A nanobody against a putative pterin-4-alpha-carbinolamine dehydratase

The target is a putative pterin-4-alpha-carbinolamine dehydratase from Roseobacteraceae.

Target sequence: MTELLSRAELNTFVTPLENTGWTRTHDGHALSKTFVFADFVSAFDWMTRVARISQEMNHHPEWTNVYKTVAVTLTTHDANGLTMKDITLAQDMDKAANA

Starting nanobody, numbered sequentially along the chain: QVQLQESGGGLVQAGGSLRLSCAASGNTSGIKLTGWYRQAPGKERELVASIFSTGTINYADSVKGRFTISRDNAKNTVYLQMNSLKPEDTAVYYCAAWGLYYSSGGVTRSGLEAYWGQGTQVTVSS

Here is the predicted structure of the unmutated complex.
Amino acid sequence: MTELLSRAELNTFVTPLENTGWTRTHDGHALSKTFVFADFVSAFDWMTRVARISQEMNHHPEWTNVYKTVAVTLTTHDANGLTMKDITLAQDMDKAANA
Amino acid sequence: QVQLQESGGGLVQAGGSLRLSCAASGNTSGIKLTGWYRQAPGKERELVASIFSTGTINYADSVKGRFTISRDNAKNTVYLQMNSLKPEDTAVYYCAAWGLYYSSGGVTRSGLEAYWGQGTQVTVSS
């Protein structure tokens, strides 16, 4: 999926994500969230589970892991903004973190 | 990879109810979300409601409290219960799904793709 989300779609899909800690960054072209885990192994295990999801979708986050913290930014580079791929991956990341 | 079939549209008086169905076939286990969109004559297509595989449900402000989206996984079917219908709800309603794509031919790829139904007409008379 390479189509940018409409303004109405952004309002509908992003508002629930903001309630779980996501913010719009890069002038609205990206979604960012920092995840904090109990320790490094927990953070890495989560990253491993997300990596499998990301590969299935062929959509990969920009992320940085420092110890128990993973800073994530999601965007669709080819579309220069947010697409359904970003929304879907954000939903899956939250689900995996709460499992 | 995913095929969608809408049903349940028709003509109804204002204040009435209709239930739309979106039956999915094919690679249904890979569906990450299903949504209902609608398009009235001369207007852009707009999102009405969505349901994610994670369980998250979203509604457009114009239908909150009147429409309910639900899913029956055993039947691979997503429903839109439309109550308290208004003439402004008159439109062609489309089911859309975003699902994982796996090539089975000579070119292998993974990805998330959008699939659309053909649409069903809903007409609300005043």
């Amino acid at each position: 999926m390479t189509e940018l989300l409409s303004r109405a779609e952004l309002n509908t899909f992003v508002t629930p994500l903001e309630n779980t800690g996501w913010t719009r960054t890069h002038d609205g072209h990206a979604l960012s969230k920092t995840f904090v885990f109990a320790d490094f192994v927990s953070a890495f295990d989560w990253m491993t589970r997300v990596a499998r999801i990301s590969q299935e979708m062929n959509h990969h986050p920009e992320w940085t892991n420092v110890y128990k913290t993973v800073a994530v930014t999601l965007t669709t580079h080819d579309a220069n903004g947010l697409t359904m791929k970003d929304i879907t991956l954000a939903q899956d990341m939250d689900k995996a973190a709460n499992a | 990879q995913v095929q969608l079939q809408e049903s349940g549209g028709g003509l109804v008086q204002a204040g009435g109810s209709l239930r739309l169905s979106c039956a999915a076939s094919g690679n249904t286990s890979g569906i990450k979300l299903t949504g209902w969109y609608r398009q009235a004559p001369g207007k852009e297509r707009e999102l009405v409601a969505s349901i994610f595989s994670t369980g998250t449900i979203n509604y457009a402000d114009s239908v909150k409290g009147r429409f309910t989206i639900s899913r029956d996984n055993a039947k691979n079917t997503v429903y839109l219960q439309m109550n308290s219908l208004k003439p402004e709800d008159t439109a062609v309603y489309y089911c859309a799904a975003w699902g994982l794509y796996y090539s089975s031919g000579g070119v292998t790829r993974s990805g998330l793709e959008a699939y659309w139904g053909q649409g069903t007409q809903v007409t609300v008379s005043s």

All structures and binding effects described here are model predictions, not experimental findings.

The first trial mutates the binder from L to R at position 100 and A to V at position 114, both in CDR3. The predicted verdict is a large loss against the starting design, which remains the template, the design on which mutations are made. Binder L100 rests against target E56 and M57, while A114 has no steady contact. Arginine might seem a natural partner for the glutamate, but the variant cannot be placed on the target with confidence, so the cause is unresolved.

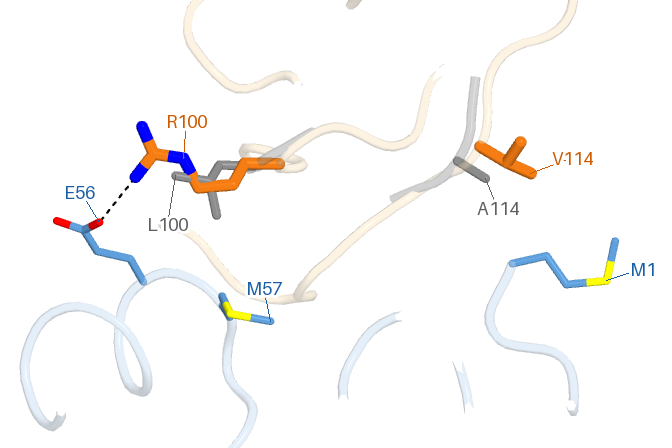
L to R at 100 and A to V at 114 near target M1, E56 and M57, with old side chains gray, new ones orange and target residues blue. These views use one predicted model apiece and draw its polar contacts as dashes; the discussion ignores those that don't recur across predictions.

The second trial changes T to N at position 54 and T to D at position 56, in CDR2. Binding is predicted to be weaker than the template's. Both threonines hydrogen-bond to target Q91 and pack against it, and T54 also reaches target K95. Neither replacement holds a steady contact, which suggests that polarity alone does not reproduce threonine's fit. A new backbone hydrogen bond between binder L112 and target M57 evidently does not compensate.

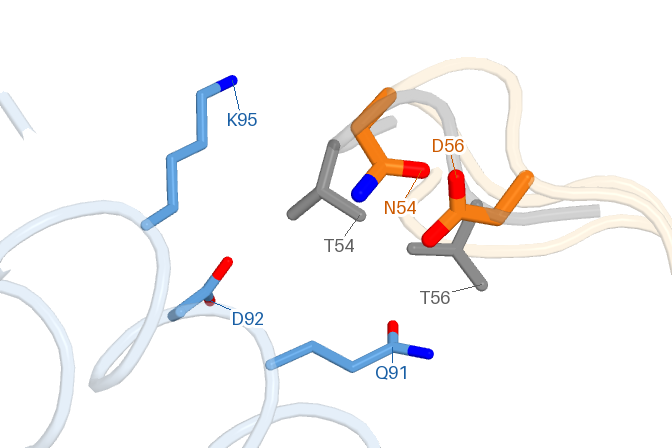
T to N at 54 and T to D at 56, with target Q91, D92 and K95.

Given N to F at position 58 in CDR2 and E to K at position 113 in CDR3, the next variant is expected to fall far short of the template. Binder N58 touches target T12 and hydrogen-bonds to its backbone. Phenylalanine gives up that bond but spreads across target T12, F13 and P16. Position 113 has no steady contact in either form. The ring may be too bulky or the charge reversal unfavorable; the contacts do not settle it.

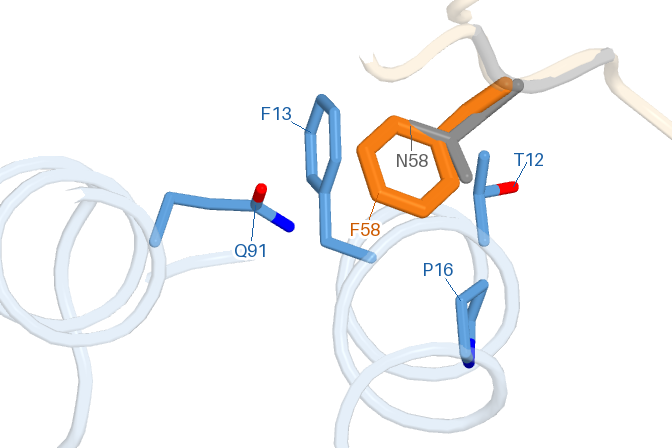
N to F at 58, with target T12, F13, P16 and Q91.

With F to A at position 52 in CDR2 and W to L at position 98 in CDR3, the fourth trial is predicted to bind far more loosely. Binder F52 lies against target F13, I87 and Q91, and alanine reaches none of them. Binder T54 and T56 also lose their hydrogen bonds to Q91, as though the ring helps seat the whole loop. Leucine at 98 preserves tryptophan's contact with target M84, so the visible damage lies in CDR2.

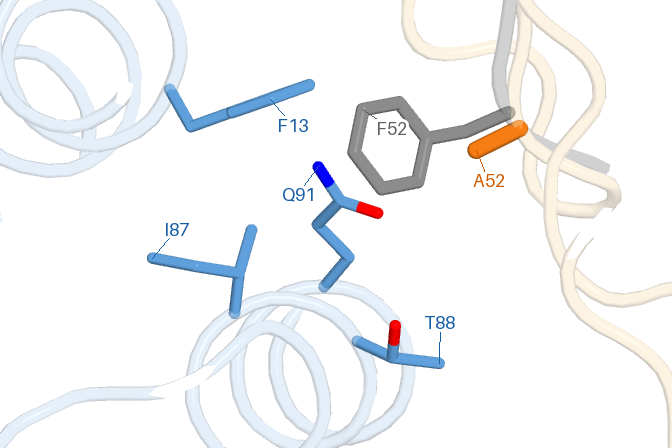
F to A at 52, with target F13, I87, T88 and Q91.

The variant with T to Y at position 54 and Y to F at position 102 looks, in the model, like a worse binder than the template. Tyrosine at 54 keeps the contact with target K95 but lets go of Q91, as does the unchanged binder T56. A large ring may displace this tip of CDR2. Position 102, in CDR3, only grazes target E56 with or without its hydroxyl.

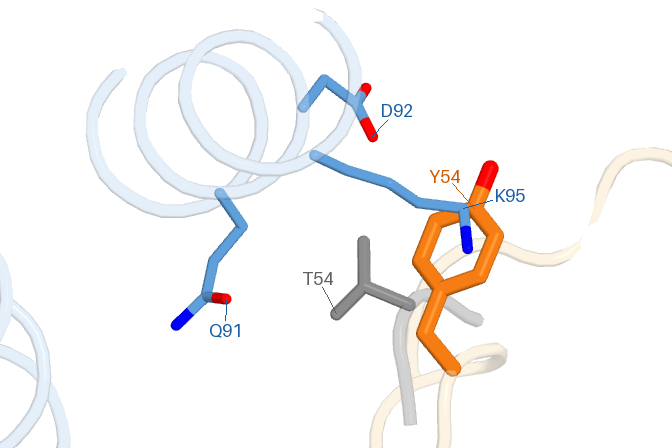
T to Y at 54, with target Q91, D92 and K95.

If G to R at position 30 in CDR1 and S to H at position 110 in CDR3 are introduced, the binder is predicted to bind better. Binder G30 has no steady contact, whereas arginine forms a salt bridge with target E56. Histidine retains serine's packing against E56, adds target N58 and hydrogen-bonds to the backbone of target Q55. The longer side chains plausibly outweigh the loss of a backbone hydrogen bond between binder G111 and E56. Both mutations enter the template.

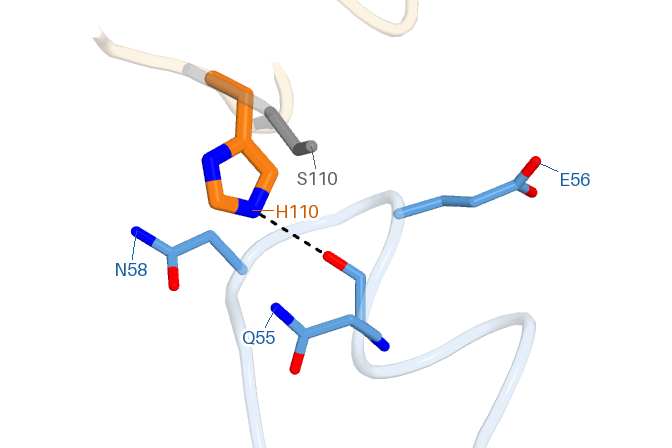
S to H at 110, with target Q55, E56 and N58.

The seventh trial combines T to N at position 54 with W to F at position 98. The computed verdict is a large loss. In the template, these residues engage target Q91 and K95 on one side and target M84 on the other. Phenylalanine stays aromatic but offers less surface than tryptophan. No reliable arrangement emerges for the complex, however, so the loss cannot be traced to a particular contact.

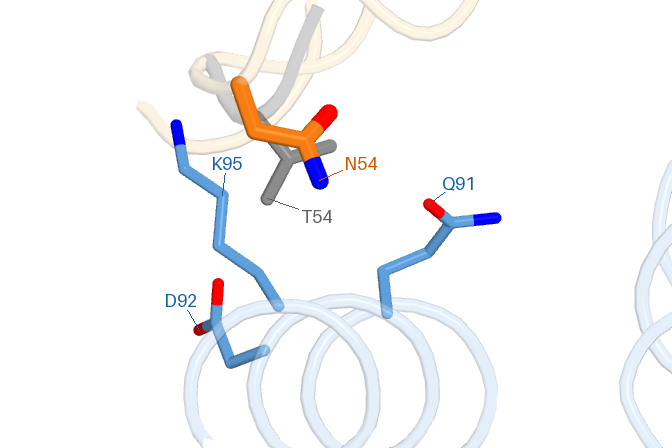
T to N at 54, overlaid on the earlier design's pose, with target Q91, D92 and K95.

According to the model, S to G at position 53 and T to D at position 56 probably loosen binding. Position 53 has no steady contact before or after. Aspartate only brushes target Q91, where threonine both packs and hydrogen-bonds, and binder T54 stops packing there too. Binder Y37 gains packing against target E9, and binder H110 a hydrogen bond to target Q55, but these seem not to offset the weakened hold on Q91.

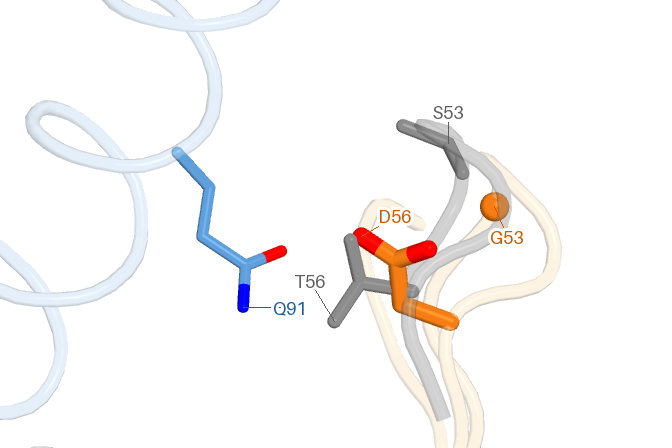
T to D at 56 and S to G at 53, with target Q91.

Given L to W at position 33 in CDR1 and T to L at position 54, the ninth variant is expected to fall short of the template. Tryptophan keeps leucine's contact with target M84 and extends to target F13. Leucine at 54 still meets target K95, but it has no hydroxyl and loses Q91 altogether. That lost hydrogen bond is a plausible cost, although the added bulk at 33 may also contribute.

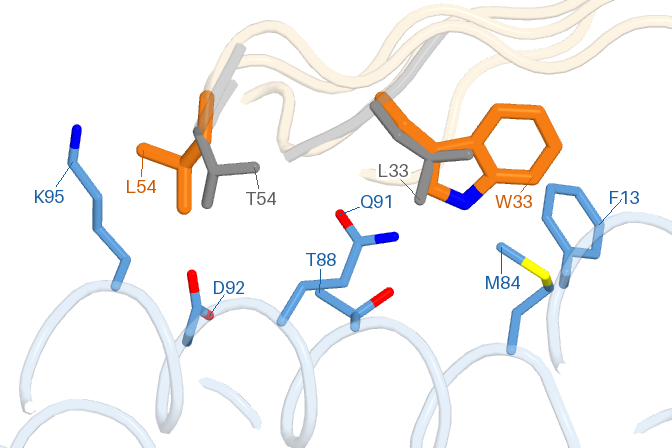
T to L at 54 and L to W at 33, with target F13, M84, T88, Q91, D92 and K95.

For L to I at position 33 and W to M at position 98, the tenth trial predicts much looser binding. Both original residues press against target M84, and both replacements are hydrophobic, yet the model finds no dependable binding position. Reshaping two partners of the same methionine at once may be too disruptive, but there are no new contacts against which to test that idea.

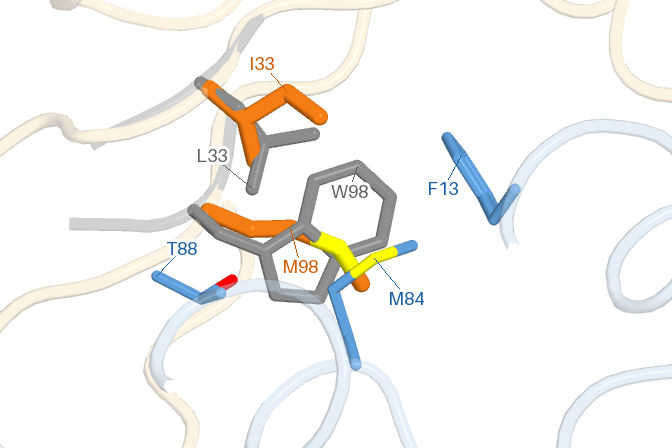
W to M at 98 and L to I at 33, overlaid on the earlier design's pose, with target F13, M84 and T88.

The variant with F to T at position 52 and Y to S at position 59, both in CDR2, is modelled as a far worse binder. Threonine abandons the ring's contacts with target F13 and I87 and scarcely reaches Q91. As with alanine here, binder T54 and T56 lose their hydrogen bonds to Q91, again suggesting that they depend on a large neighbor. Position 59 skims target T12 either way, and binder Y37 gains packing against target E9.

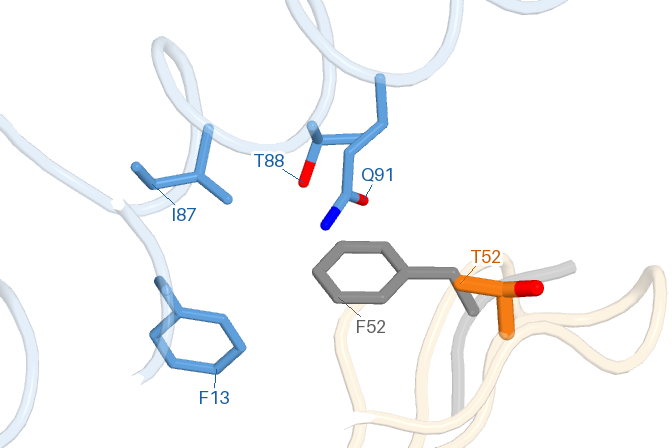
F to T at 52, with target F13, I87, T88 and Q91.

If L to V at position 33 and H to R at position 110 are made, binding is expected to improve. The smaller valine still contacts target M84. Arginine gives up histidine's hydrogen bond and its contact with target N58, and lies along target Q55 and E56. Its positive charge may suit the glutamate, though no salt bridge appears. Binder G111 recovers its backbone hydrogen bond to E56, and binder Y37 packs against target E9. This pair is carried forward as the template.

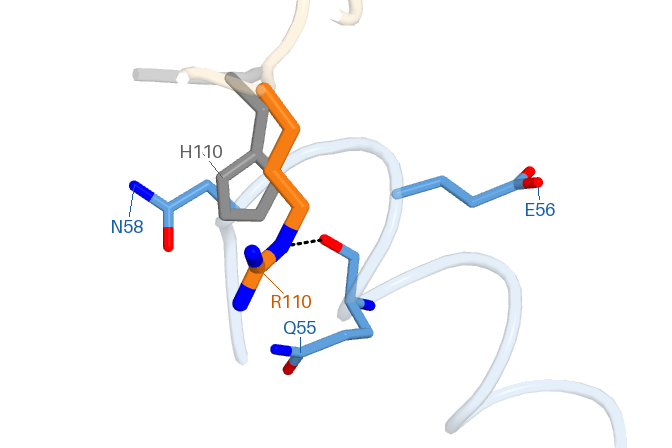
H to R at 110, with target Q55, E56 and N58.

The thirteenth trial changes N to V at position 58 and G to A at position 99 in CDR3. The predicted verdict is a gain. In the template, binder N58 now makes only glancing contact with target T12, F13 and P16. Valine packs against all three, and binder T56 also reaches P16, although binder Y37 loses its hold on target E9. Phenylalanine covered the same largely nonpolar patch in a losing variant, so compact size may matter. A99 has no steady contact but could stiffen its loop. Both mutations join the template.

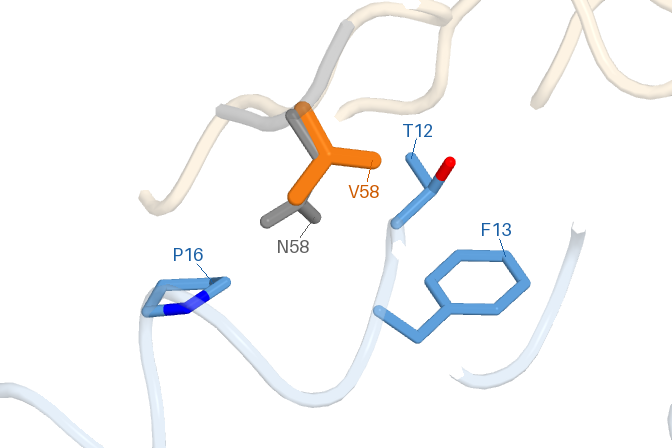
N to V at 58, with target T12, F13 and P16.

Next, V to I at position 58 and W to L at position 98 probably leave the binder less tightly bound, the model predicts. Isoleucine meets the same target residues as valine, and leucine keeps target M84 while adding M1. The losses occur nearby, where binder V33 leaves M84, S50 leaves target F13 and T56 leaves target P16. Either change of shape could be shifting the surrounding fit.

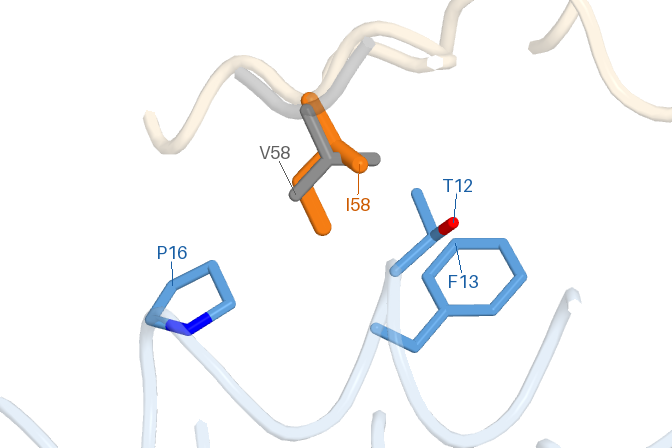
V to I at 58, with target T12, F13 and P16.

Given F to I at position 52 and T to S at position 56, the variant is expected to fall far below the template. Binder F52 now spans target F13, M84, I87 and Q91, of which isoleucine retains only Q91. Serine keeps threonine's hydroxyl, yet holds neither Q91 nor target P16, and binder T54 also comes away from Q91. Binder Y37 regains its hydrogen bond to target E9, apparently a poor exchange for so much of CDR2.

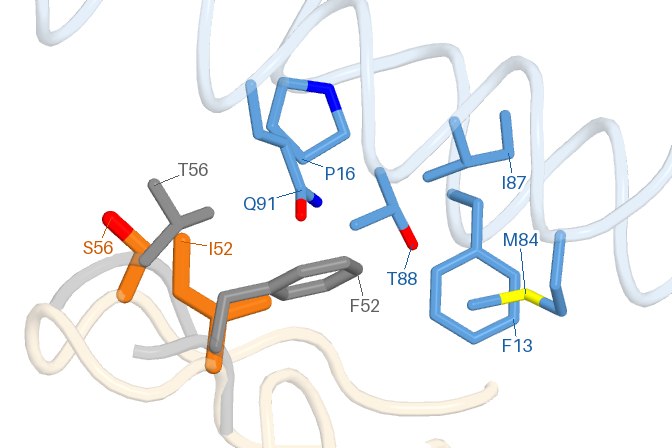
F to I at 52 and T to S at 56, with target F13, P16, M84, I87, T88 and Q91.

With R to Q at position 30 and K to E at position 32, both in CDR1, the predicted outcome is much looser binding. Binder R30 forms a salt bridge with target E56, while K32 forms one with target D92 and rests against T88. Neither replacement keeps a steady contact, and the nanobody settles in a different orientation. Removing one positive charge and reversing the other likely undoes the loop's match to these acidic residues.

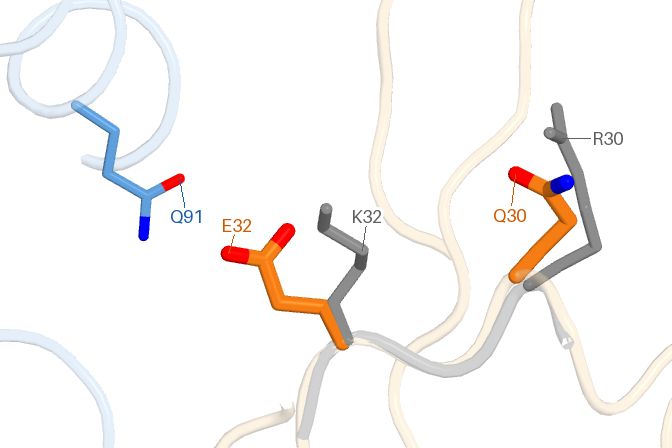
K to E at 32 and R to Q at 30, with the old binder overlaid on the new pose and target Q91 drawn.

The variant with F to M at position 52 and T to N at position 54 looks like a weaker binder in the prediction. Methionine keeps target F13 and Q91 but misses M84 and I87, perhaps because a flexible chain covers less than a ring. Asparagine here preserves the hydrogen bond to Q91, though not threonine's packing against Q91 and K95. Binder T56 also stops packing on Q91, while binder Y37 returns to target E9. The template stands.

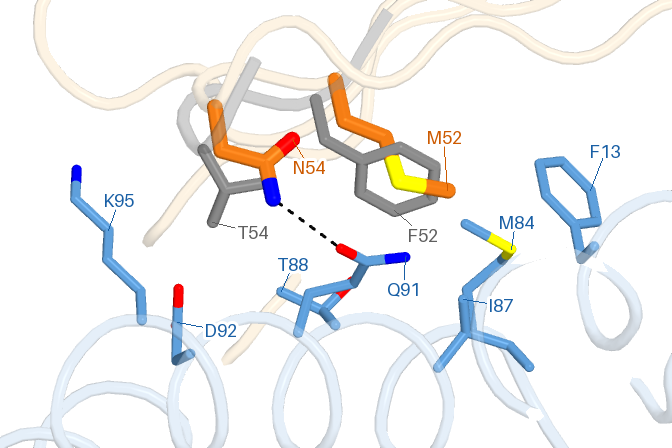
F to M at 52 and T to N at 54, with target F13, M84, I87, T88, Q91, D92 and K95.

The best design is that of the thirteenth trial, carrying G to R at 30, L to V at 33, N to V at 58, G to A at 99 and S to R at 110. Its interface is confidently modelled, and it is predicted to bind far better than the starting nanobody.

Final sequence: QVQLQESGGGLVQAGGSLRLSCAASGNTSRIKVTGWYRQAPGKERELVASIFSTGTIVYADSVKGRFTISRDNAKNTVYLQMNSLKPEDTAVYYCAAWALYYSSGGVTRRGLEAYWGQGTQVTVSS

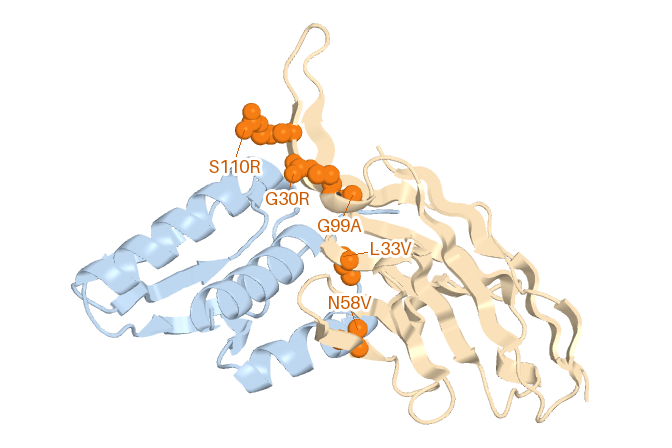
The final complex, with the target pale blue, the binder pale orange and the side chains that differ from the start as orange spheres.

The predictions favor a binder that covers the target's nonpolar patches with closely fitting side chains. That means an aromatic F52 against target F13, M84, I87 and Q91, a compact V58 against target T12, F13 and P16, and V33 with W98 against target M84. Threonines at binder positions 54 and 56 supply both hydrogen bonds and packing at target Q91. Positive side chains suit the acidic sites, with binder R30 and R110 at target E56 and binder K32 at target D92. Binder L100 and L112 pack against target M57, while the backbone of binder G111 bonds to E56.

The predictions discourage smaller or nonaromatic residues at binder position 52, replacing either threonine or W98, stripping positive charge from CDR1, and adding bulk at 58 or arginine at 100 merely because a partner is within reach. Because every trial pairs two mutations, these preferences rest on contacts and recurring patterns rather than on isolated effects.